Client: My target is 8-oxo-dGTP diphosphatase from Gammaproteobacteria: MPNTEAKVPLPVHVVAGVIRHPENSSRLFFTRRQKGQHLQDLWEFPGGKVESGESRFQALQRELKEEIGIQVHSALPFQSLVHHYEDKIIFLDVWEIKLFSGRAYGREGQEIAWVNLDELNLYTFPEADLPILKSLLAENGSIE

My starting design is a 64-residue minibinder: MLMTLEEFKESKEFEFLVEAQGVYADLGADEEGRRFMRDYVADFGIDFDEKADEIIAEIRRRLQ

Here is the predicted structure of the unmutated complex.
């Protein structure tokens, strides 16, 4: 039997989706953190925690259906990273959505935005998302 | 995105796996850590159960 005593903050495994607008692939979908929350007004890629018994893709499908009302049919891993906050560790696992059905909206009442790549500087994002945004800008803004 | 084990060990995906595994107290023995490794490498066509010793040994080496 494993020991039941916990010693350190457990990592939180989060999946998130990069969603491009079907009619304009330069637009990315974000949701906004609700008023009254710490760090309110921040925008973020939609997603959430991987639950016990789920694969990463299953969690992505469930979270995007619950939060923004889309059914994900196909996605590919885009970038993964470990981010350290003061009181927790995040395993951030970002996927690019390749095929979905339904119309994305704030199903939980959150604000949403389709943001052009050249307008990202008008929005504020959590620190954990910044490397992801940098990779997306490099992919679209230069030939490497 | 299939990779050989050698290609994987040179990838940014492996660098992430090393960093993620560094948060577990008992590398290779922690149940959640092993489940994470198995699920993660499967996306690249690698059978963790077959390759576990080599994967864990390389992670341990890089965390030193």
């Amino acid at each position: 039997m494993p020991n039941t005593e916990a010693k350190v903050p457990l990592p939180v495994h989060v999946v998130a989706g990069v969603i491009r607008h079907p009619e304009n692939s330069s637009r990315l979908f974000f949701t906004r953190r609700q008023k009254g929350q710490h760090l309110q007004d921040l925008w973020e890629f939609p997603g959430g925690k991987v639950e016990s018994g789920e694969s990463r893709f299953q969690a992505l499908q469930r979270e995007l259906k619950e939060e923004i009302g889309i059914q994900v049919h196909s996605a590919l891993p885009f970038q993964s990273l470990v981010h350290h906050y003061e009181d927790k560790i995040i395993f951030l696992d970002v996927w690019e959505i390749k095929l979905f059905s339904g119309r994305a909206y704030g199903r939980e009442g959150q604000e949403i935005a389709w943001v052009n790549l050249d307008e990202l500087n008008l929005y504020t994002f959590p620190e954990a998302d910044l490397p992801i945004l940098k990779s997306l800008l490099a992919e679209n803004g230069s030939i490497e | 995105m299939l990779m050989t084990l050698e290609e994987f060990k040179e990838s940014k995906e492996f660098e992430f796996l090393v960093e993620a595994q560094g948060v577990y107290a008992d590398l290779g023995a922690d149940e959640e850590g092993r489940r994470f490794m198995r699920d993660y490498v499967a996306d690249f066509g690698i059978d963790f159960d077959e390759k576990a010793d080599e994967i864990i040994a390389e992670i341990r080496r890089r965390l030193q």

Where does it sit?

Consultant: Against the target's strands and neighbouring loops. From binder helix 2, Phe16 lies on target Ser80, Leu81 and Val82, while binder Ala20, Val23 and Tyr24 gather around target Phe91. From helix 3, Asp39 and Asp43 form salt bridges with the target's helical Arg56. Every structure and effect on binding here is computed rather than measured.

Client: Is G33A bad news for binding?

Consultant: No, predicted binding improves greatly, and this candidate becomes the reference, the design that further edits build on. Neither residue keeps a target contact, but binder Phe16 gains target Phe91, and binder Leu27 gains target Pro11. Alanine may steady helix 3 better than flexible glycine.

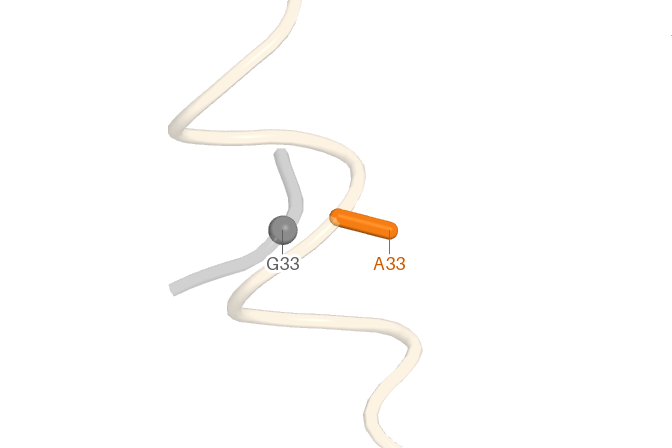
G33A, with no target residue near enough to draw; close-ups show old side chains gray, new ones orange and target residues blue. Each close-up shows one of several predicted models, with close polar atoms joined by dashes; the text follows the consensus of the predictions, so the two can differ.

Client: If the reference acquires E19W, which way does binding move?

Consultant: Sharply downward, the prediction says. Binder Glu19 rests against target Val82, whereas the tryptophan candidate cannot be placed reliably. The large ring may fit poorly there.

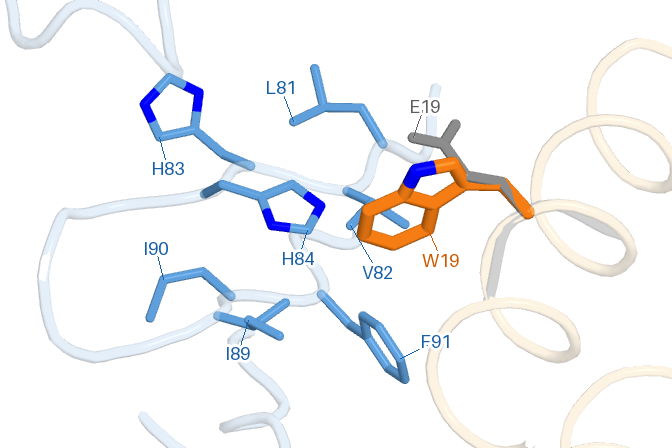
E19W overlaid on the earlier pose, near target Val82, His84 and Ile89.

Client: How would you describe the impact of E19L?

Consultant: Negative, as modelled. Leucine only grazes target Val82, so a more hydrophobic side chain apparently does not ensure better packing.

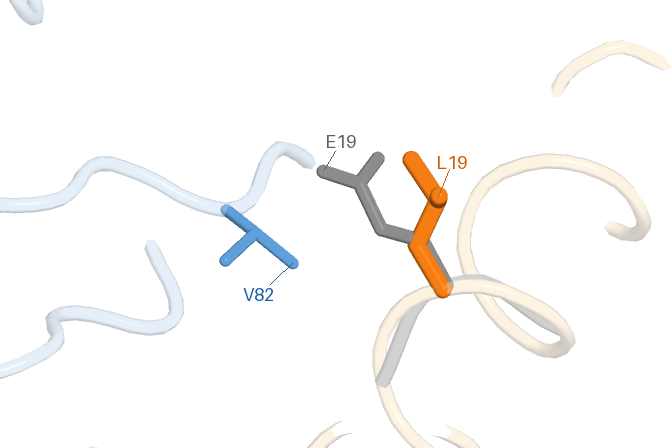
E19L beside target Val82.

Client: Does R35Q bind more tightly or more loosely than the reference?

Consultant: Neither; predicted binding is about equal, and the edit is not kept. Neither arginine nor glutamine at this helix 3 position holds a steady target contact.

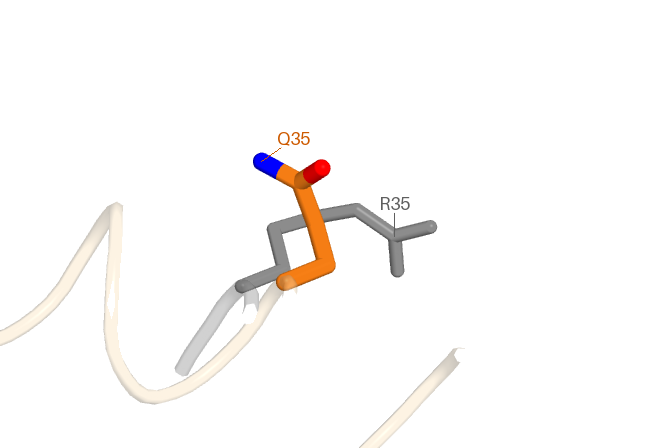
R35Q, with no target residue near enough to draw.

Client: What happens to binding with V23Y?

Consultant: It is expected to fall. Tyrosine keeps valine's contacts with target Ile89 and Phe91, adds Val82 and hydrogen-bonds to His84. These richer contacts do not explain the decline.

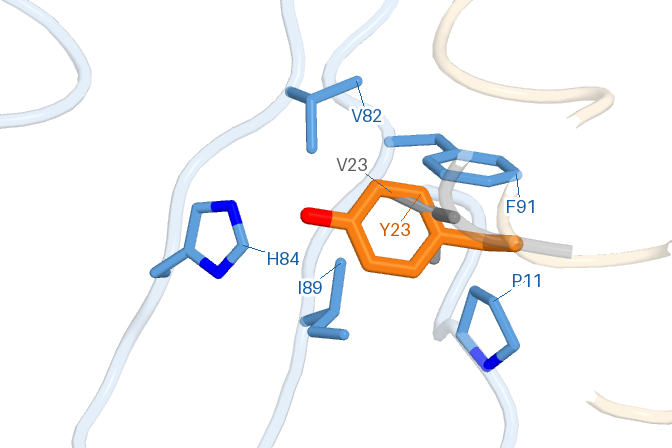
V23Y among target Val82, His84, Ile89 and Phe91.

Client: Frankly, is A20L bad news?

Consultant: Yes, computed binding suffers badly. Both residues lean on target Phe91, so the contacts leave the cause open. Branched leucine may be the wrong shape for this space.

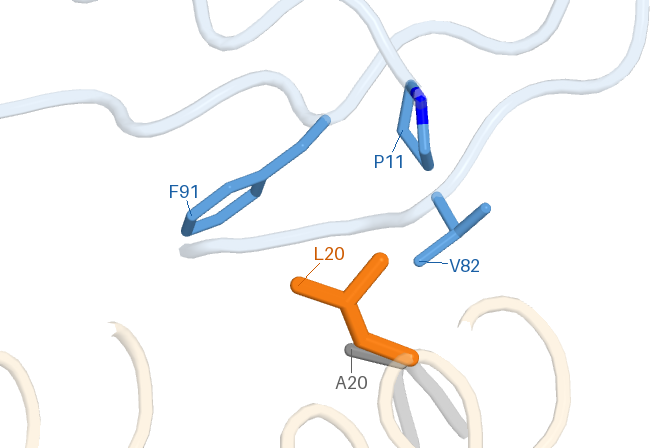
A20L with target Pro11, Val82 and Phe91.

Client: Does E19G hurt binding?

Consultant: Yes, in the prediction. Glycine gives up most of the contact with target Val82 and may loosen helix 2. Since tryptophan and leucine also lose, glutamate's shape or charge seems to suit this spot.

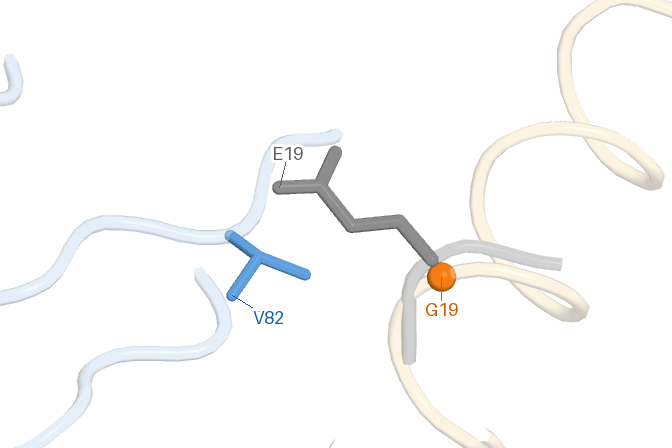
E19G beside target Val82.

Client: Suppose the reference takes F16M, E19R and F44L. Where does binding go?

Consultant: Downward, as computed. Binder Met16 keeps phenylalanine's partners, but Arg19 hardly reaches target Val82. Binder position 44 trades packing against target Pro77 for a glancing touch on Arg56. No single edit can be blamed.

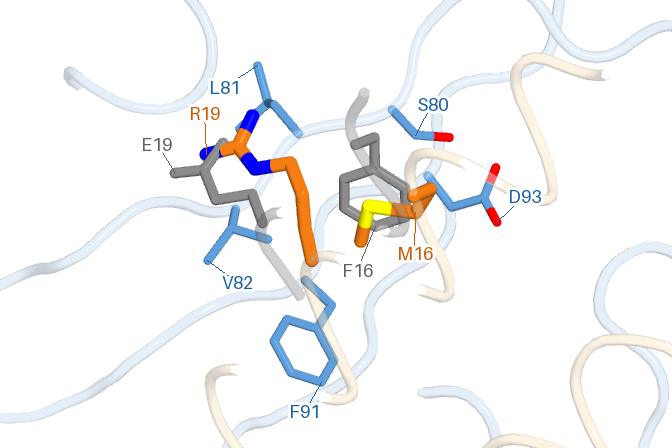
F16M and E19R near target Ser80, Leu81, Val82 and Phe91.

Client: What is the impact of Y40Q?

Consultant: The predicted effect is negative. Binder Tyr40 lies against target Arg56 and hydrogen-bonds to target Ser80. Glutamine keeps Arg56 and hydrogen-bonds to it, but loses Ser80, suggesting that tyrosine's reach or flat ring matters.

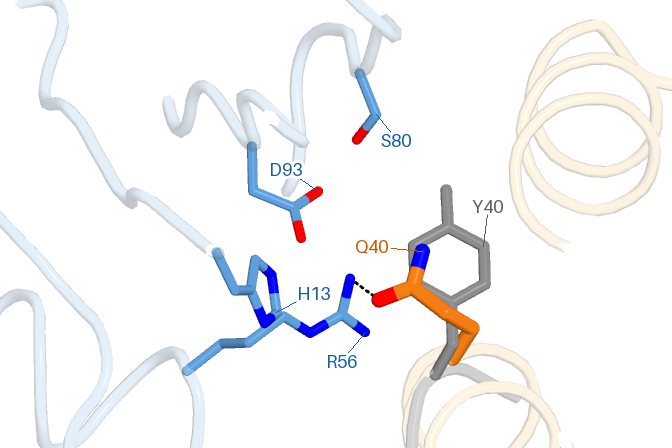
Y40Q with target Arg56 and Ser80.

Client: Is binding tighter or looser with F16N, E19Q and D43P?

Consultant: Far looser, by prediction. The original residues cover the target's Ser80 to Val82 stretch, Phe91, Arg56 and Trp95, while this candidate has no dependable placement. Losing a ring and a salt bridge could contribute, as could proline disrupting helix 3.

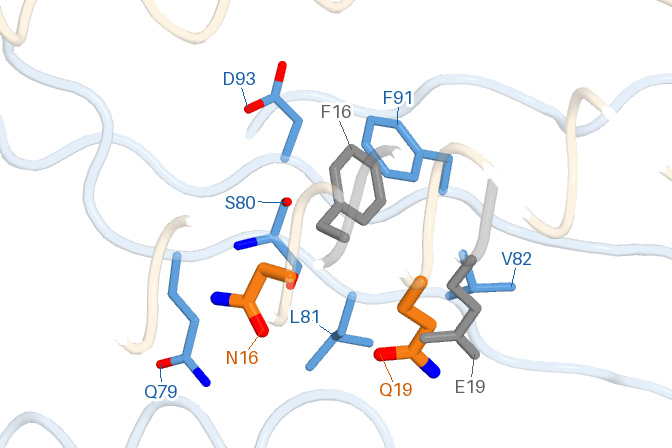
F16N and E19Q near target Ser80, Val82 and Phe91.

Client: What happens with L2K, A20R and R35Q?

Consultant: Predicted binding goes up, and all three enter the reference. Where alanine touched only target Phe91, binder Arg20 also forms a salt bridge with target Asp93 and hydrogen-bonds to the target backbone at Leu81 and Leu92. Unlike leucine, arginine offers a slender stem with a charged tip. Binder position 2, in a loop, still has no steady contact, and Gln35 just brushes target Ser52 and Gly53.

The binder also shifts: its Glu13 gains target Pro77, its Asp39 gains target Gly53, and its Phe16 leaves target Leu81, Val82 and Phe91. Arg20's bonds are suggestive, but no candidate isolates them, so the gain belongs to the combination.

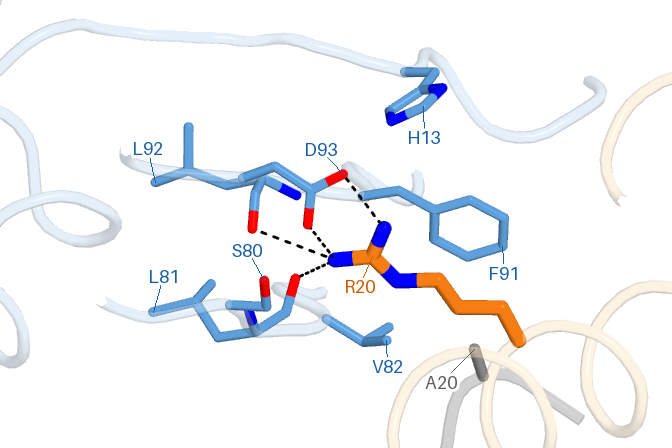
A20R among target Leu81, Phe91, Leu92 and Asp93.

Client: Plainly, is E13K bad news?

Consultant: Yes, modelled binding drops steeply. Glu13, on binder helix 2, pairs with target Arg56 and touches target Pro77. With lysine, no trustworthy pose emerges, plausibly because two positive charges would meet.

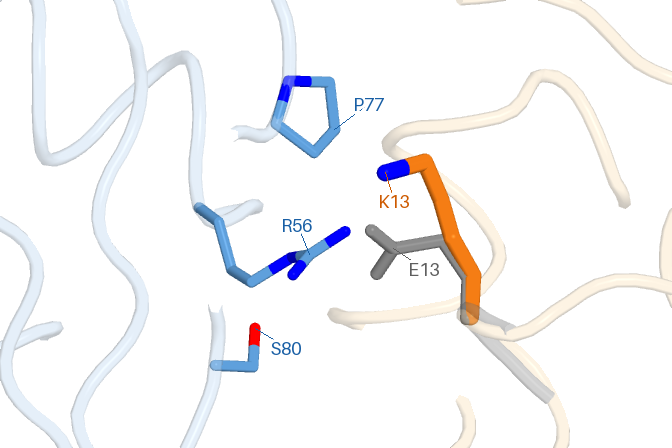
E13K overlaid on the earlier pose, near target Arg56 and Pro77.

Client: Is A42L bad for binding?

Consultant: No, it is predicted to help, and it joins the reference. Alanine on helix 3 scarcely reaches target Ser55, while leucine settles against it, probably thanks to its length. Binder Met1 also gains target Pro77, while binder Asp39 loses target Glu54.

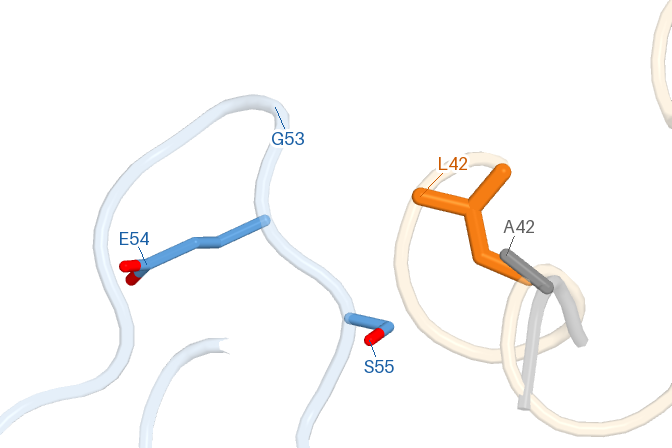
A42L beside target Gly53, Glu54 and Ser55.

Client: Which way would F36E move binding?

Consultant: Far downward, as modelled. Binder Phe36, on helix 3, nestles against target His13 and Phe91, whereas glutamate offers only a hydrogen bond to His13. Target Arg56 also loses its salt bridge to binder Glu13 and ends up near the like-charged binder Arg20. The ring probably helps hold the wider interface in position.

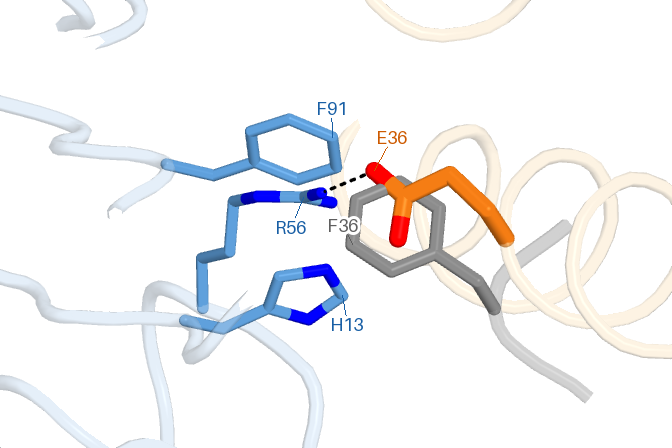
F36E with target His13, Arg56 and Phe91.

Client: How would you describe the impact of F16V, L27I and D39R?

Consultant: Strongly negative, in the prediction. In the reference, these positions touch target Ser80, Val8 with Pro11, and Gly53, respectively. The candidate finds no convincing arrangement. Arginine might break aspartate's hydrogen bond to the Gly53 backbone, though the edits' effects are entangled.

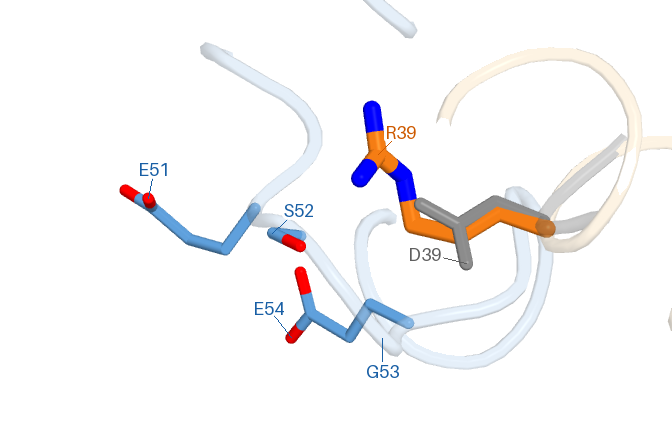
D39R overlaid on the earlier pose, near target Glu51 through Glu54.

Client: Does L27I alone bind more tightly or more loosely?

Consultant: Neither; it is expected to bind about as well, so Leu27 stays on binder helix 2. Isoleucine keeps target Val8 but loses Pro11. This points to F16V, D39R or the combination as the cause of the preceding loss.

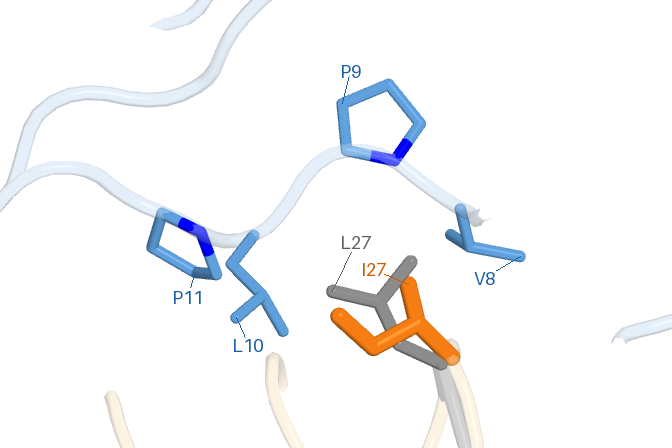
L27I beside target Val8 and Pro11.

Client: What happens with L27F, Q35L and Y40L?

Consultant: Computed binding falls a long way. Binder Leu27 had met target Val8 and Pro11, Gln35 had skimmed target Ser52 and Gly53, and Tyr40 had covered target Arg56. The new placement is too uncertain to show which change matters.

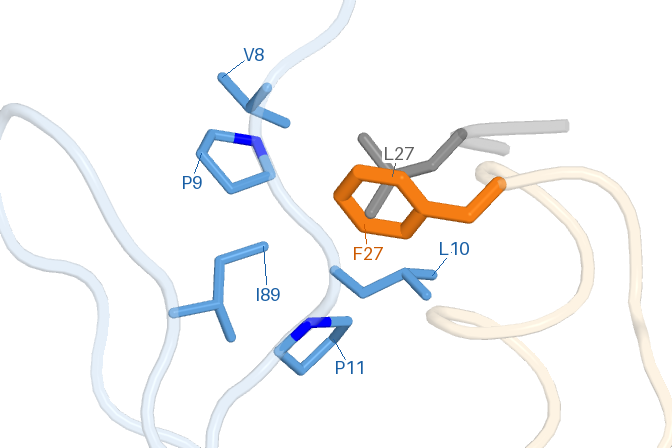
L27F near target Val8, Pro11 and Ile89.

Client: Bluntly, is L27G bad news?

Consultant: Yes, predicted binding suffers greatly, with no reliable pose. Glycine has no side chain to lay against target Val8 and Pro11, and may weaken the helix. With isoleucine tolerated, a medium hydrophobic residue seems appropriate.

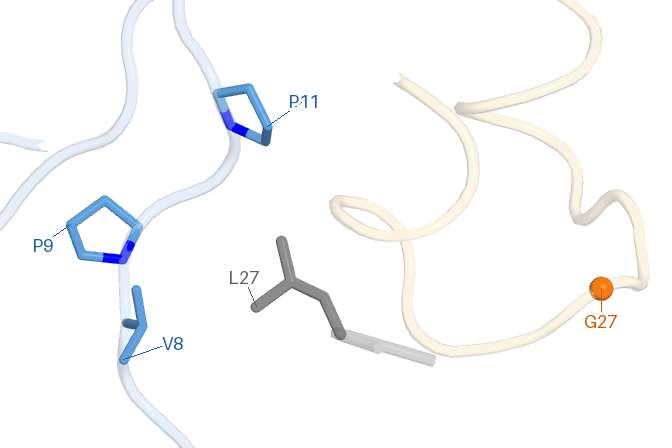
L27G overlaid on the earlier pose, near target Val8, Pro9 and Pro11.

Client: Does Y24K harm binding?

Consultant: Yes, severely, by prediction. Binder Tyr24 spans target Pro11 and Phe91, and the lysine candidate cannot be positioned with confidence. A flexible, charged chain is presumably a poor substitute against those nonpolar rings.

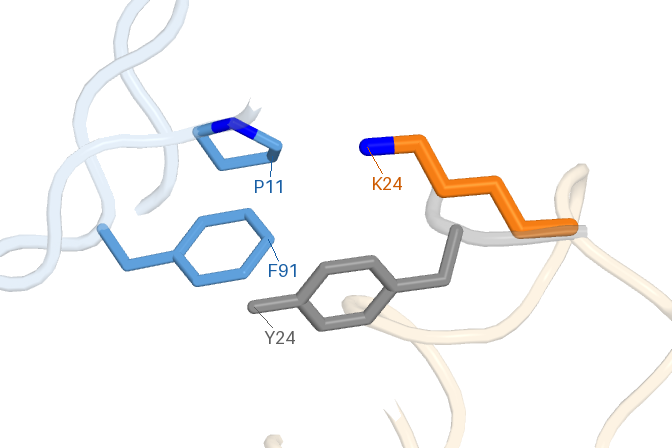
Y24K overlaid on the earlier pose, near target Pro11 and Phe91.

Client: Which design is best overall?

Consultant: The one carrying L2K, A20R, G33A, R35Q and A42L, predicted to bind far better than the start: MKMTLEEFKESKEFEFLVERQGVYADLGADEEARQFMRDYVLDFGIDFDEKADEIIAEIRRRLQ

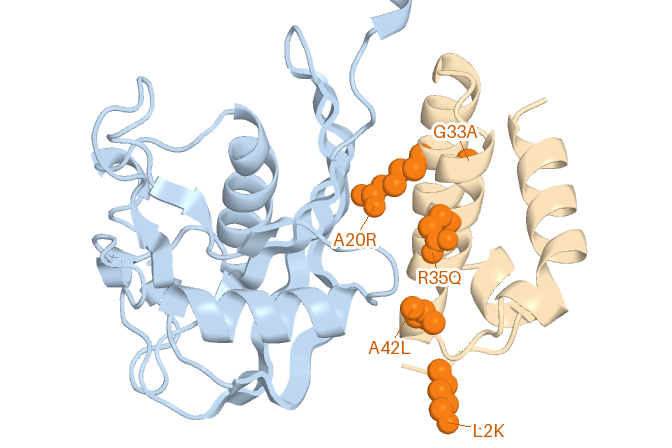
The final complex, with the target pale blue, the binder pale orange and side chains that differ from the start as orange spheres.

Client: What does this target want from a binder?

Consultant: The predictions favor nonpolar cover over target Val8, Pro11, Ile89 and Phe91. The binder supplies it with compact Val23, aromatic Tyr24 and Phe36, and leucine or isoleucine at 27. Around target Arg56, they favor binder Tyr40 and the acidic Glu13 and Asp43, although Asp43 is never edited alone.

They also favor binder Glu19 against target Val82, binder Leu42 against target Ser55, and helix-friendly alanine at 33. Binder Arg20, reaching target Asp93 and the strand backbone, is favored together with its companion edits.

They argue against lysine at binder position 13, charged replacements for the rings at 24 and 36, leucine at 20, glycine at 19 or 27, and large rings at 19 or 23, even where a ring adds contacts.